# A helical minibinder against ribonuclease P protein

The starting design is a 67-residue minibinder that lays its second and third helices against the protein component of ribonuclease P from Syntrophomonadaceae.

Target: MFSKENRISRPKEYNNIYKYGKKRLGRYIILFYIKNNLELNRFGFVASKKIGNAVTRNRAKRIMRSIVRQKVFIKNGYDIVIVTKRNIVGAEFKDIEKDFDKVTQKEGLC

Starting design: MSLLEELLAEMEKFKAKAIKSGDTGDFVADVLDYIDGLPIGGYDEDEFYEEVEEAMDVVLAEIAAAQ

Folding the sequences together gives this model.
Amino acid sequence: MFSKENRISRPKEYNNIYKYGKKRLGRYIILFYIKNNLELNRFGFVASKKIGNAVTRNRAKRIMRSIVRQKVFIKNGYDIVIVTKRNIVGAEFKDIEKDFDKVTQKEGLC
Amino acid sequence: MSLLEELLAEMEKFKAKAIKSGDTGDFVADVLDYIDGLPIGGYDEDEFYEEVEEAMDVVLAEIAAAQ
């Protein structure tokens, strides 16, 4: 799922997705997505510096990667960025996953 | 002033900051941090989030036009 070809890696790509992509806000995350010109989905996981130190931010990203890895996307060819809110730090995994499911199903991605 | 009206006013400040820095992600981070602190328990959470999303669309377009 998250090989190099499935990663959004360049700062310009993130900025483009924020500026022009569709967005959906959840309790713990905001999802951005935009059509790419590929045959596969690419993912970016972002935890702002306001969420905590590097360990806390990396944990938040690992939680999101774990959730996304287990999902079946019914749409392909999208760049998808998931930005975590600070309240994810105190949240249970099941509640974060439920929030992710609500957001992605509302947008028809999963 | 409603929670949404207060957020919209703060978004103008966040917009100016993001234009100055050149980092659109700063705007996203600022909005998320602000709404995380709001007492949304008395509101329809989904309706509030839809309003925030719509406001963000407008401001993000303005940031893009300023770049």
């Amino acid at each position: 799922m998250f090989s190099k070809e499935n990663r959004i890696s360049r700062p310009k790509e993130y900025n483009n997705i924020y500026k022009y992509g569709k967005k959906r806000l959840g309790r713990y995350i905001i999802l951005f997505y935009i059509k790419n010109n590929l045959e596969l989905n690419r993912f970016g996981f972002v935890a702002s510096k306001k969420i905590g130190n590097a360990v806390t931010r990396n944990r938040a990203k690992r939680i999101m990667r774990s959730i996304v890895r287990q999902k079946v996307f019914i749409k392909n060819g999208y760049d998808i960025v998931i930005v975590t809110k600070r309240n994810i730090v105190g949240a249970e995994f099941k509640d974060i996953e439920k929030d992710f499911d609500k957001v992605t199903q509302k947008e028809g991605l999963c | 002033m409603s929670l949404l009206e207060e957020l919209l006013a703060e978004m103008e400040k966040f917009k100016a900051k993001a234009i100055k820095s050149g980092d659109t992600g700063d705007f996203v981070a600022d909005v998320l941090d602000y709404i995380d602190g709001l007492p949304i328990g008395g509101y329809d959470e989904d309706e509030f989030y839809e309003e925030v999303e719509e406001a963000m669309d407008v401001v993000l377009a303005e940031i893009a036009a300023a770049q």

The binder's V28, L32, I35, V52 and M56 cover a hydrophobic patch formed by the target's Y18, L25, I30, F32 and V83. Around it, acidic binder side chains pair with the target's K23, R24, R27, R86, K102 and K106. All structures and effects here come from prediction, not measurement, and real binding may differ.

Each mutant is built on the best design so far, the template, and compared with it.

## Helix 2 and the start of helix 3

The first mutant, A29->L in helix 2 with G42->K in the following loop, is predicted to be better able to bind the target. Neither original residue has a steady contact. L29 now reaches the target's K49, while K42 stays unengaged. The binder's D33 also trades its salt bridge to target R86 for a hydrogen bond to target S48. Leucine's added packing is a plausible cause, but the mutations are not tested separately. Both enter the template.

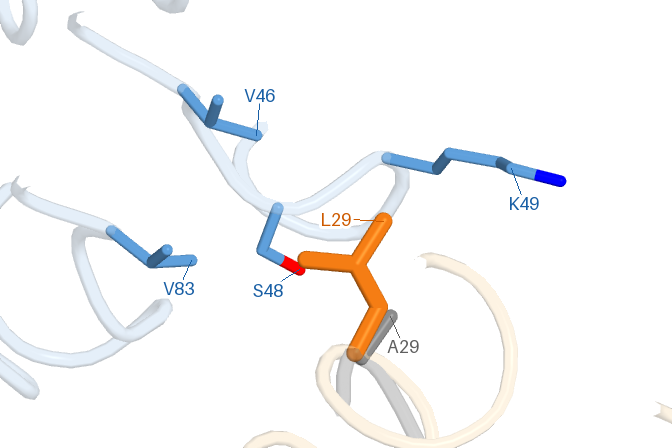
A29->L near the target's V46, S48, K49 and V83, with the old side chain gray, the new one orange and target residues blue. In every panel, a dashed line is a polar contact in that particular model; a bond that most other predictions lack is treated as absent in the text.

The binder is next altered by D33->E, and its modelled grip is loosened. Glutamate still lies against the target's K50 and adds a salt bridge to it, but gives up the hydrogen bond to target S48. The shorter aspartate probably fits this spot better, and it stays.

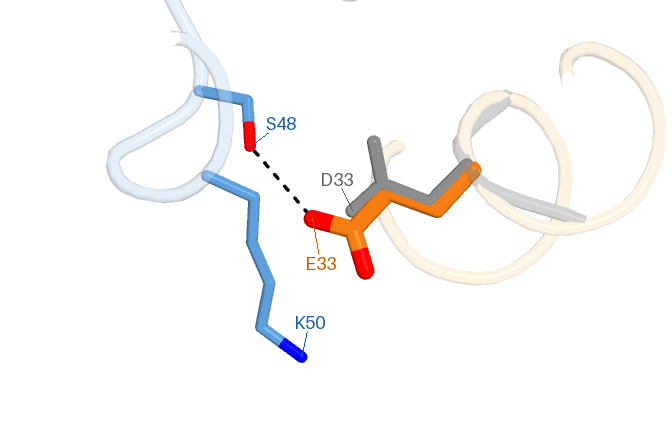
D33->E with the target's S48 and K50.

With E45->W in helix 3, the binder appears in the model to bind much less tightly. E45 forms a salt bridge with R27 in a target loop. Tryptophan removes the charge and adds bulk, and either could matter, but the mutant has no reliable placement to inspect.

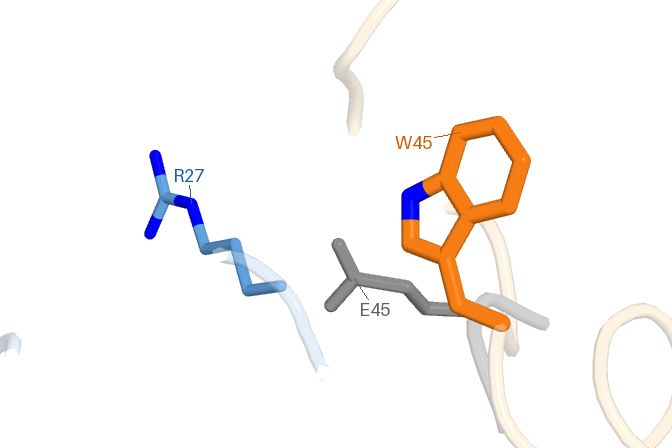
E45->W beside the target's R27.

The L29->D mutant is predicted to be far less able to bind. Leucine rests against the target's K49, and an acid might seem a natural partner for lysine, yet no trustworthy complex emerges. The site may favor nonpolar contact with the lysine's carbon chain over a partly buried charge.

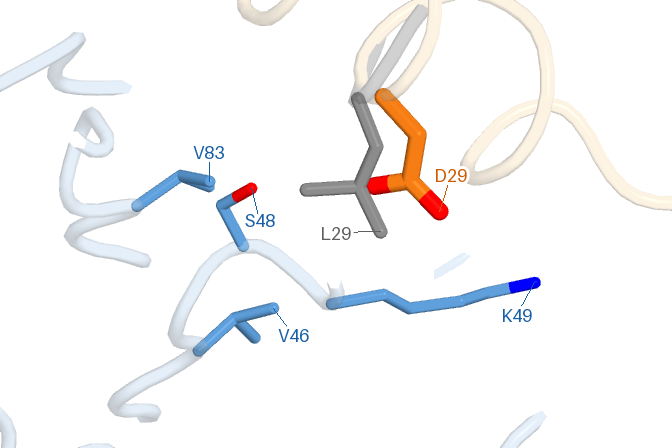
L29->D laid onto the template's pose, with the target's V46, S48, K49 and V83.

## Along helix 3

A64->K alters the binder near its C-terminus, and the computed grip weakens. Alanine tucks against the target's K19 and Y20, whereas lysine keeps only Y20. A long, positive side chain is probably unwelcome so close to another lysine.

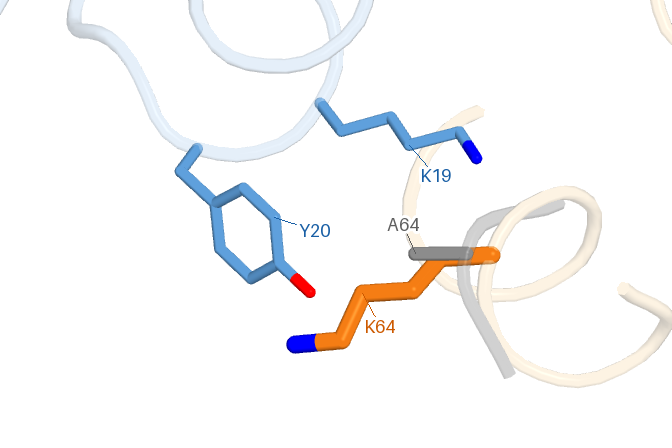
A64->K with the target's K19 and Y20.

With D46->E and L60->V together, the binder is expected to bind less tightly. E46 keeps the salt bridge to the target's K102 and adds one to K106. The smaller V60 leaves the target's Y18 and K23 for K19, and binder A64 loses touch with target K19 and Y20. Poorer packing at the helix end may outweigh the new ion pair, though neither mutation is isolated.

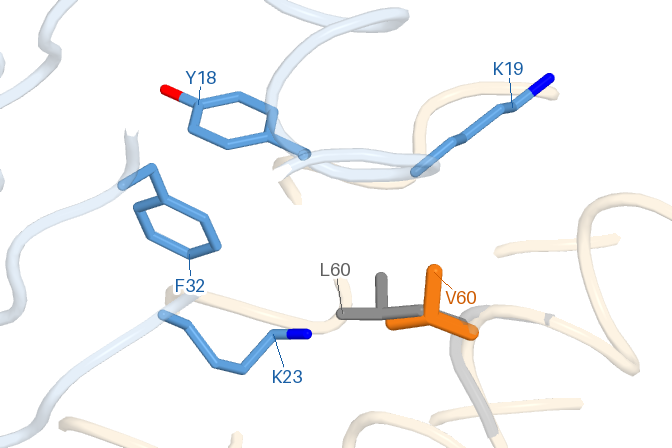
L60->V with the target's Y18, K19, K23 and F32.

The E53->D mutant is predicted to be much less able to bind. E53 lies along the target's K23–L25 strand, pairing with R24 and hydrogen bonding to the L25 backbone. Aspartate keeps both links and adds bonds to K23. Elsewhere, however, binder I35 parts from target L25, binder D36 loses packing with target N87, and binder Y49 leaves target G26. The shorter side chain may keep its partners only by pulling the interface out of register.

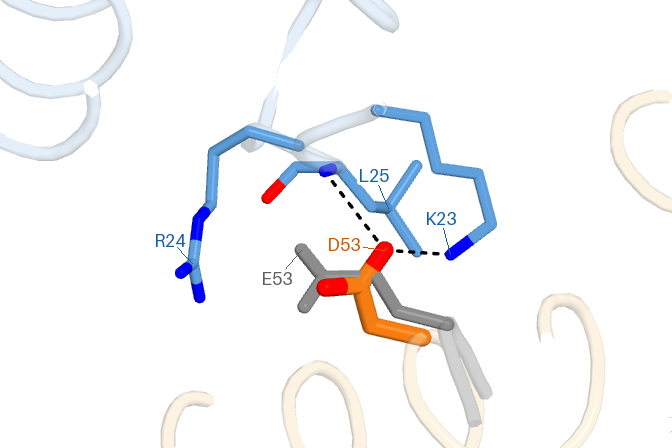
D53 in place of the binder's E53, beside the target's K23, R24 and L25.

The binder is altered by V52->L, which greatly loosens its predicted grip. Both residues touch the target's L25, but with leucine present, the binder's I35 no longer does. The extra carbon may crowd a space that valine and isoleucine share comfortably.

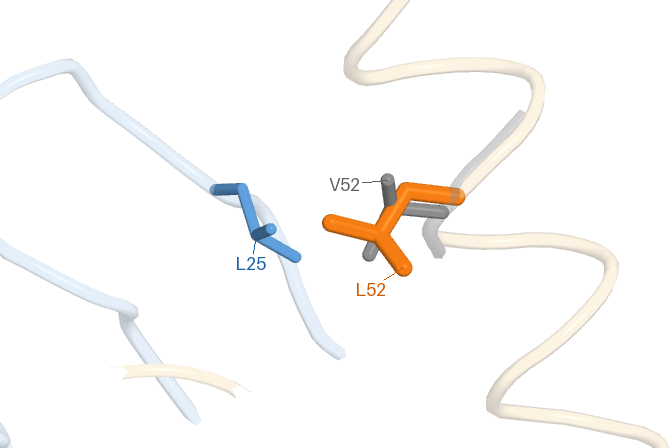
V52->L against the target's L25.

With D57->E, the binder appears to bind about as tightly in the prediction. Either acid forms the salt bridge to the target's K23, although binder M56 loses its contact with that lysine. Length seems flexible here, and the template keeps aspartate.

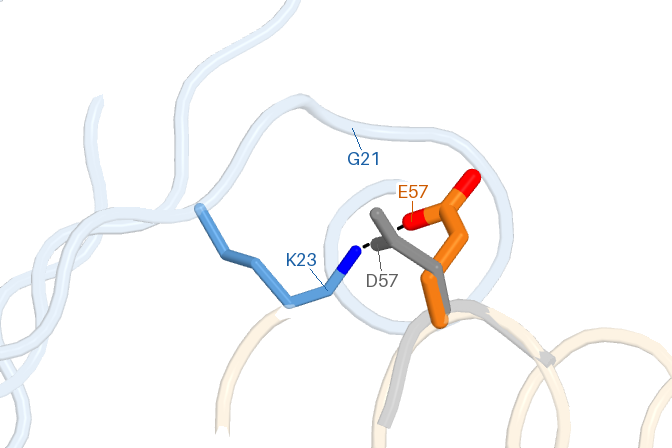
D57->E with the target's G21 and K23.

## Helix 2 over the hydrophobic patch

The mutant combining V28->L and L29->W is computed to be far less able to bind. L28 retains valine's contacts with the target's Y18 and F32, while W29 leaves target K49 for Y18 and V83. The binder shifts: its L32 loses target V83 and K85, and its D33 loses target S48. New contacts from binder D33 to target K50 and binder E45 to target R27 do not compensate. The combined bulk probably displaces the helix, but neither mutation alone can be blamed.

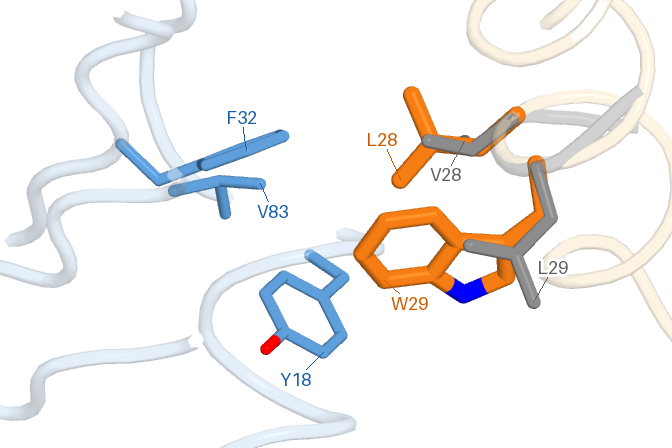
V28->L and L29->W with the target's Y18, F32 and V83, the old binder laid onto the new pose.

## The middle of helix 3

E50->V changes the binder and leaves its modelled grip about as it was. Valine finds no steady partner, so the salt bridge to the target's K106 disappears, as does the one from binder D36 to target R86. These pairs may contribute little because water competes for exposed charges. The template is unchanged.

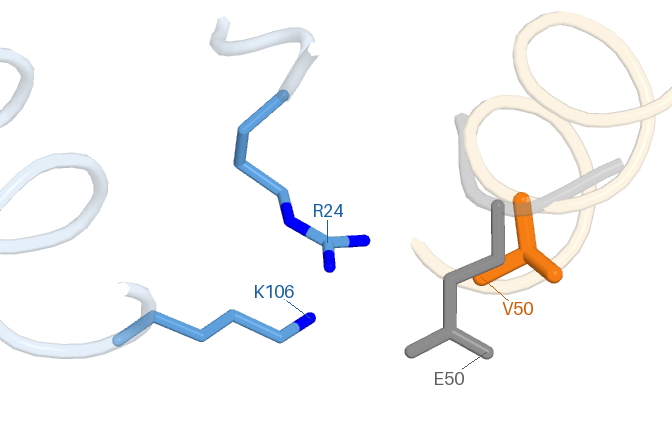
E50->V with the target's R24 and K106.

With Y49->N, the binder is predicted to bind much more tightly. Tyrosine spreads over the target's L25, G26 and R27. Asparagine touches only L25 but hydrogen bonds to its backbone, which binder E53 also holds. Binder D36 moves from target R86 and N87 to a salt bridge with K85, and binder G22 gains a backbone hydrogen bond to target N15. A compact amide that satisfies the strand's backbone seems to seat the whole binder better than a broad ring does. N49 joins the template.

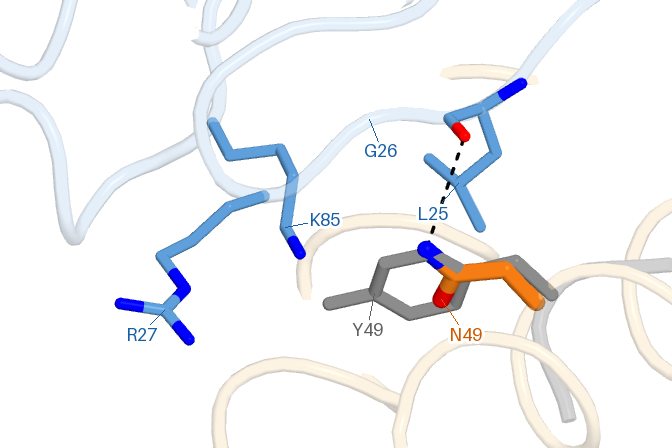
Y49->N with the target's L25, G26, R27 and K85.

## Facing the K23–L25 strand

The mutant carrying D23->N, in the loop before helix 2, and D57->S is expected to be far less able to bind. Binder residue 23 only grazes the target's N15 in either form. S57 replaces the salt bridge to target K23 with a hydrogen bond. Binder G22 and T24 lose their backbone hydrogen bonds to target N15, and binder I35 leaves target L25, despite small gains elsewhere. This mutant alone cannot show which lost charge matters.

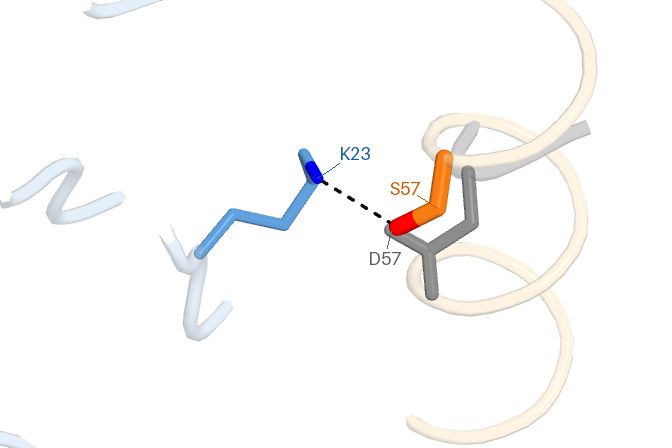
D57->S, one of the paired mutations, beside the target's K23.

The binder is altered by E53->A, and its computed grip is sharply loosened. Alanine merely brushes the target's K23 and L25, giving up the R24 salt bridge and the L25 backbone hydrogen bond. Binder N49 loses its own bond to that backbone, I35 loses target L25, and D36 loses its salt bridge to target K85. Taken with the aspartate mutant, this suggests that position 53 needs both glutamate's carboxylate and its reach.

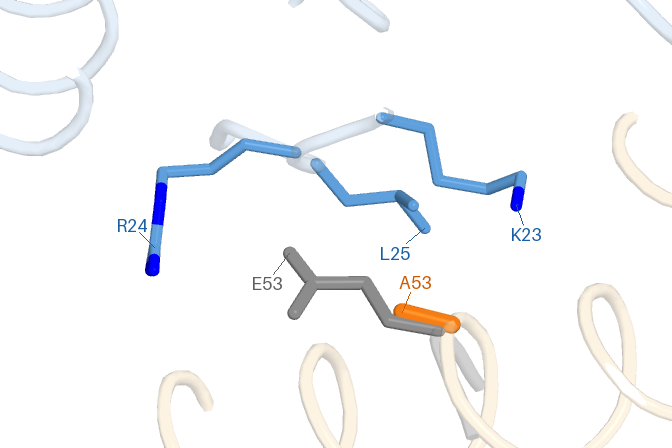
E53->A with the target's K23, R24 and L25.

With D57->S alone, the binder appears in the model to bind much less tightly. Serine again only hydrogen bonds to the target's K23, and the same contacts with target N15 and L25 vanish. A large loss therefore does not require D23->N. Since glutamate was tolerated on the earlier template, negative charge is probably what position 57 supplies.

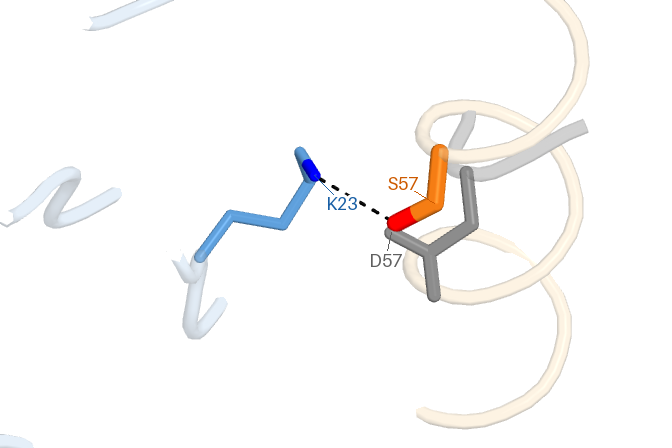
D57->S on its own, facing the target's K23.

The mutant combining E53->A and D57->S is predicted to be far less able to bind. Both positions lose their salt bridges to the strand. Binder E50 picks up target R24 and binder L60 touches target Y18, but binder L32, D33 and I35 lose target V83, S48 and L25, respectively. A substitute partner for R24 apparently does not replace these anchors.

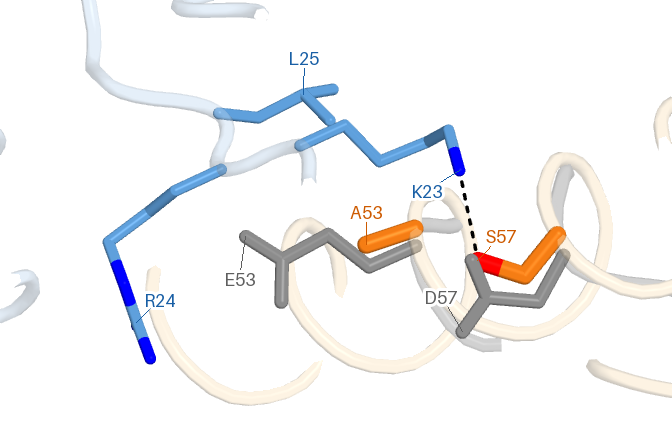
E53->A and D57->S with the target's K23, R24 and L25.

## What the target wants

The best design carries A29->L, G42->K and Y49->N. It is predicted to bind much better than the start, with a confidently modelled interface.

Final design: MSLLEELLAEMEKFKAKAIKSGDTGDFVLDVLDYIDGLPIGKYDEDEFNEEVEEAMDVVLAEIAAAQ

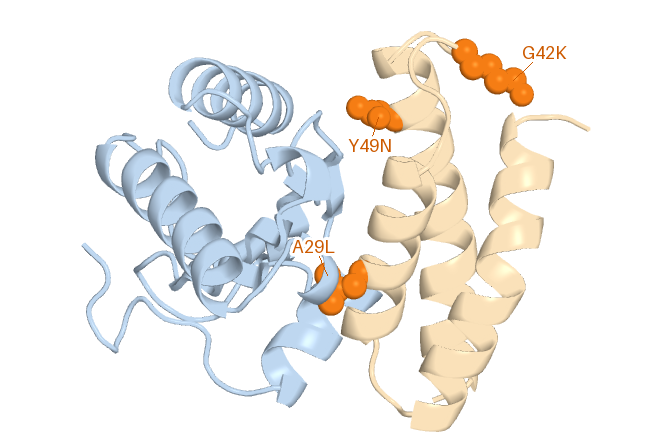
The final complex, with the target pale blue, the binder pale orange and side chains that differ from the start as orange spheres.

The predictions favor a binder that holds the target's K23–L25 strand with well-matched polar groups: asparagine at 49 for the L25 backbone, glutamate at 53 for that backbone and R24, and either acid at 57 for K23. They also favor glutamate at 45 facing target R27 and the short aspartate at 33 for target S48. The charge at binder position 50 looks dispensable.

Between these anchors, the binder's V28, L32, I35, V52 and M56 supply nonpolar packing. Valine is preferred to leucine at 52, and loss of the contact between binder I35 and target L25 recurs among the poorest mutants. Leucine at 29 and 60 and alanine at 64 are worth keeping, though the evidence for the leucines rests partly on paired mutations.

The predictions argue against extra bulk over the hydrophobic patch, an acid at 29, lysine at 64, a shorter side chain at 53, and removing the charge at 45, 53 or 57. Even on this basic surface, an added salt bridge does not ensure better predicted binding when neighboring contacts are lost.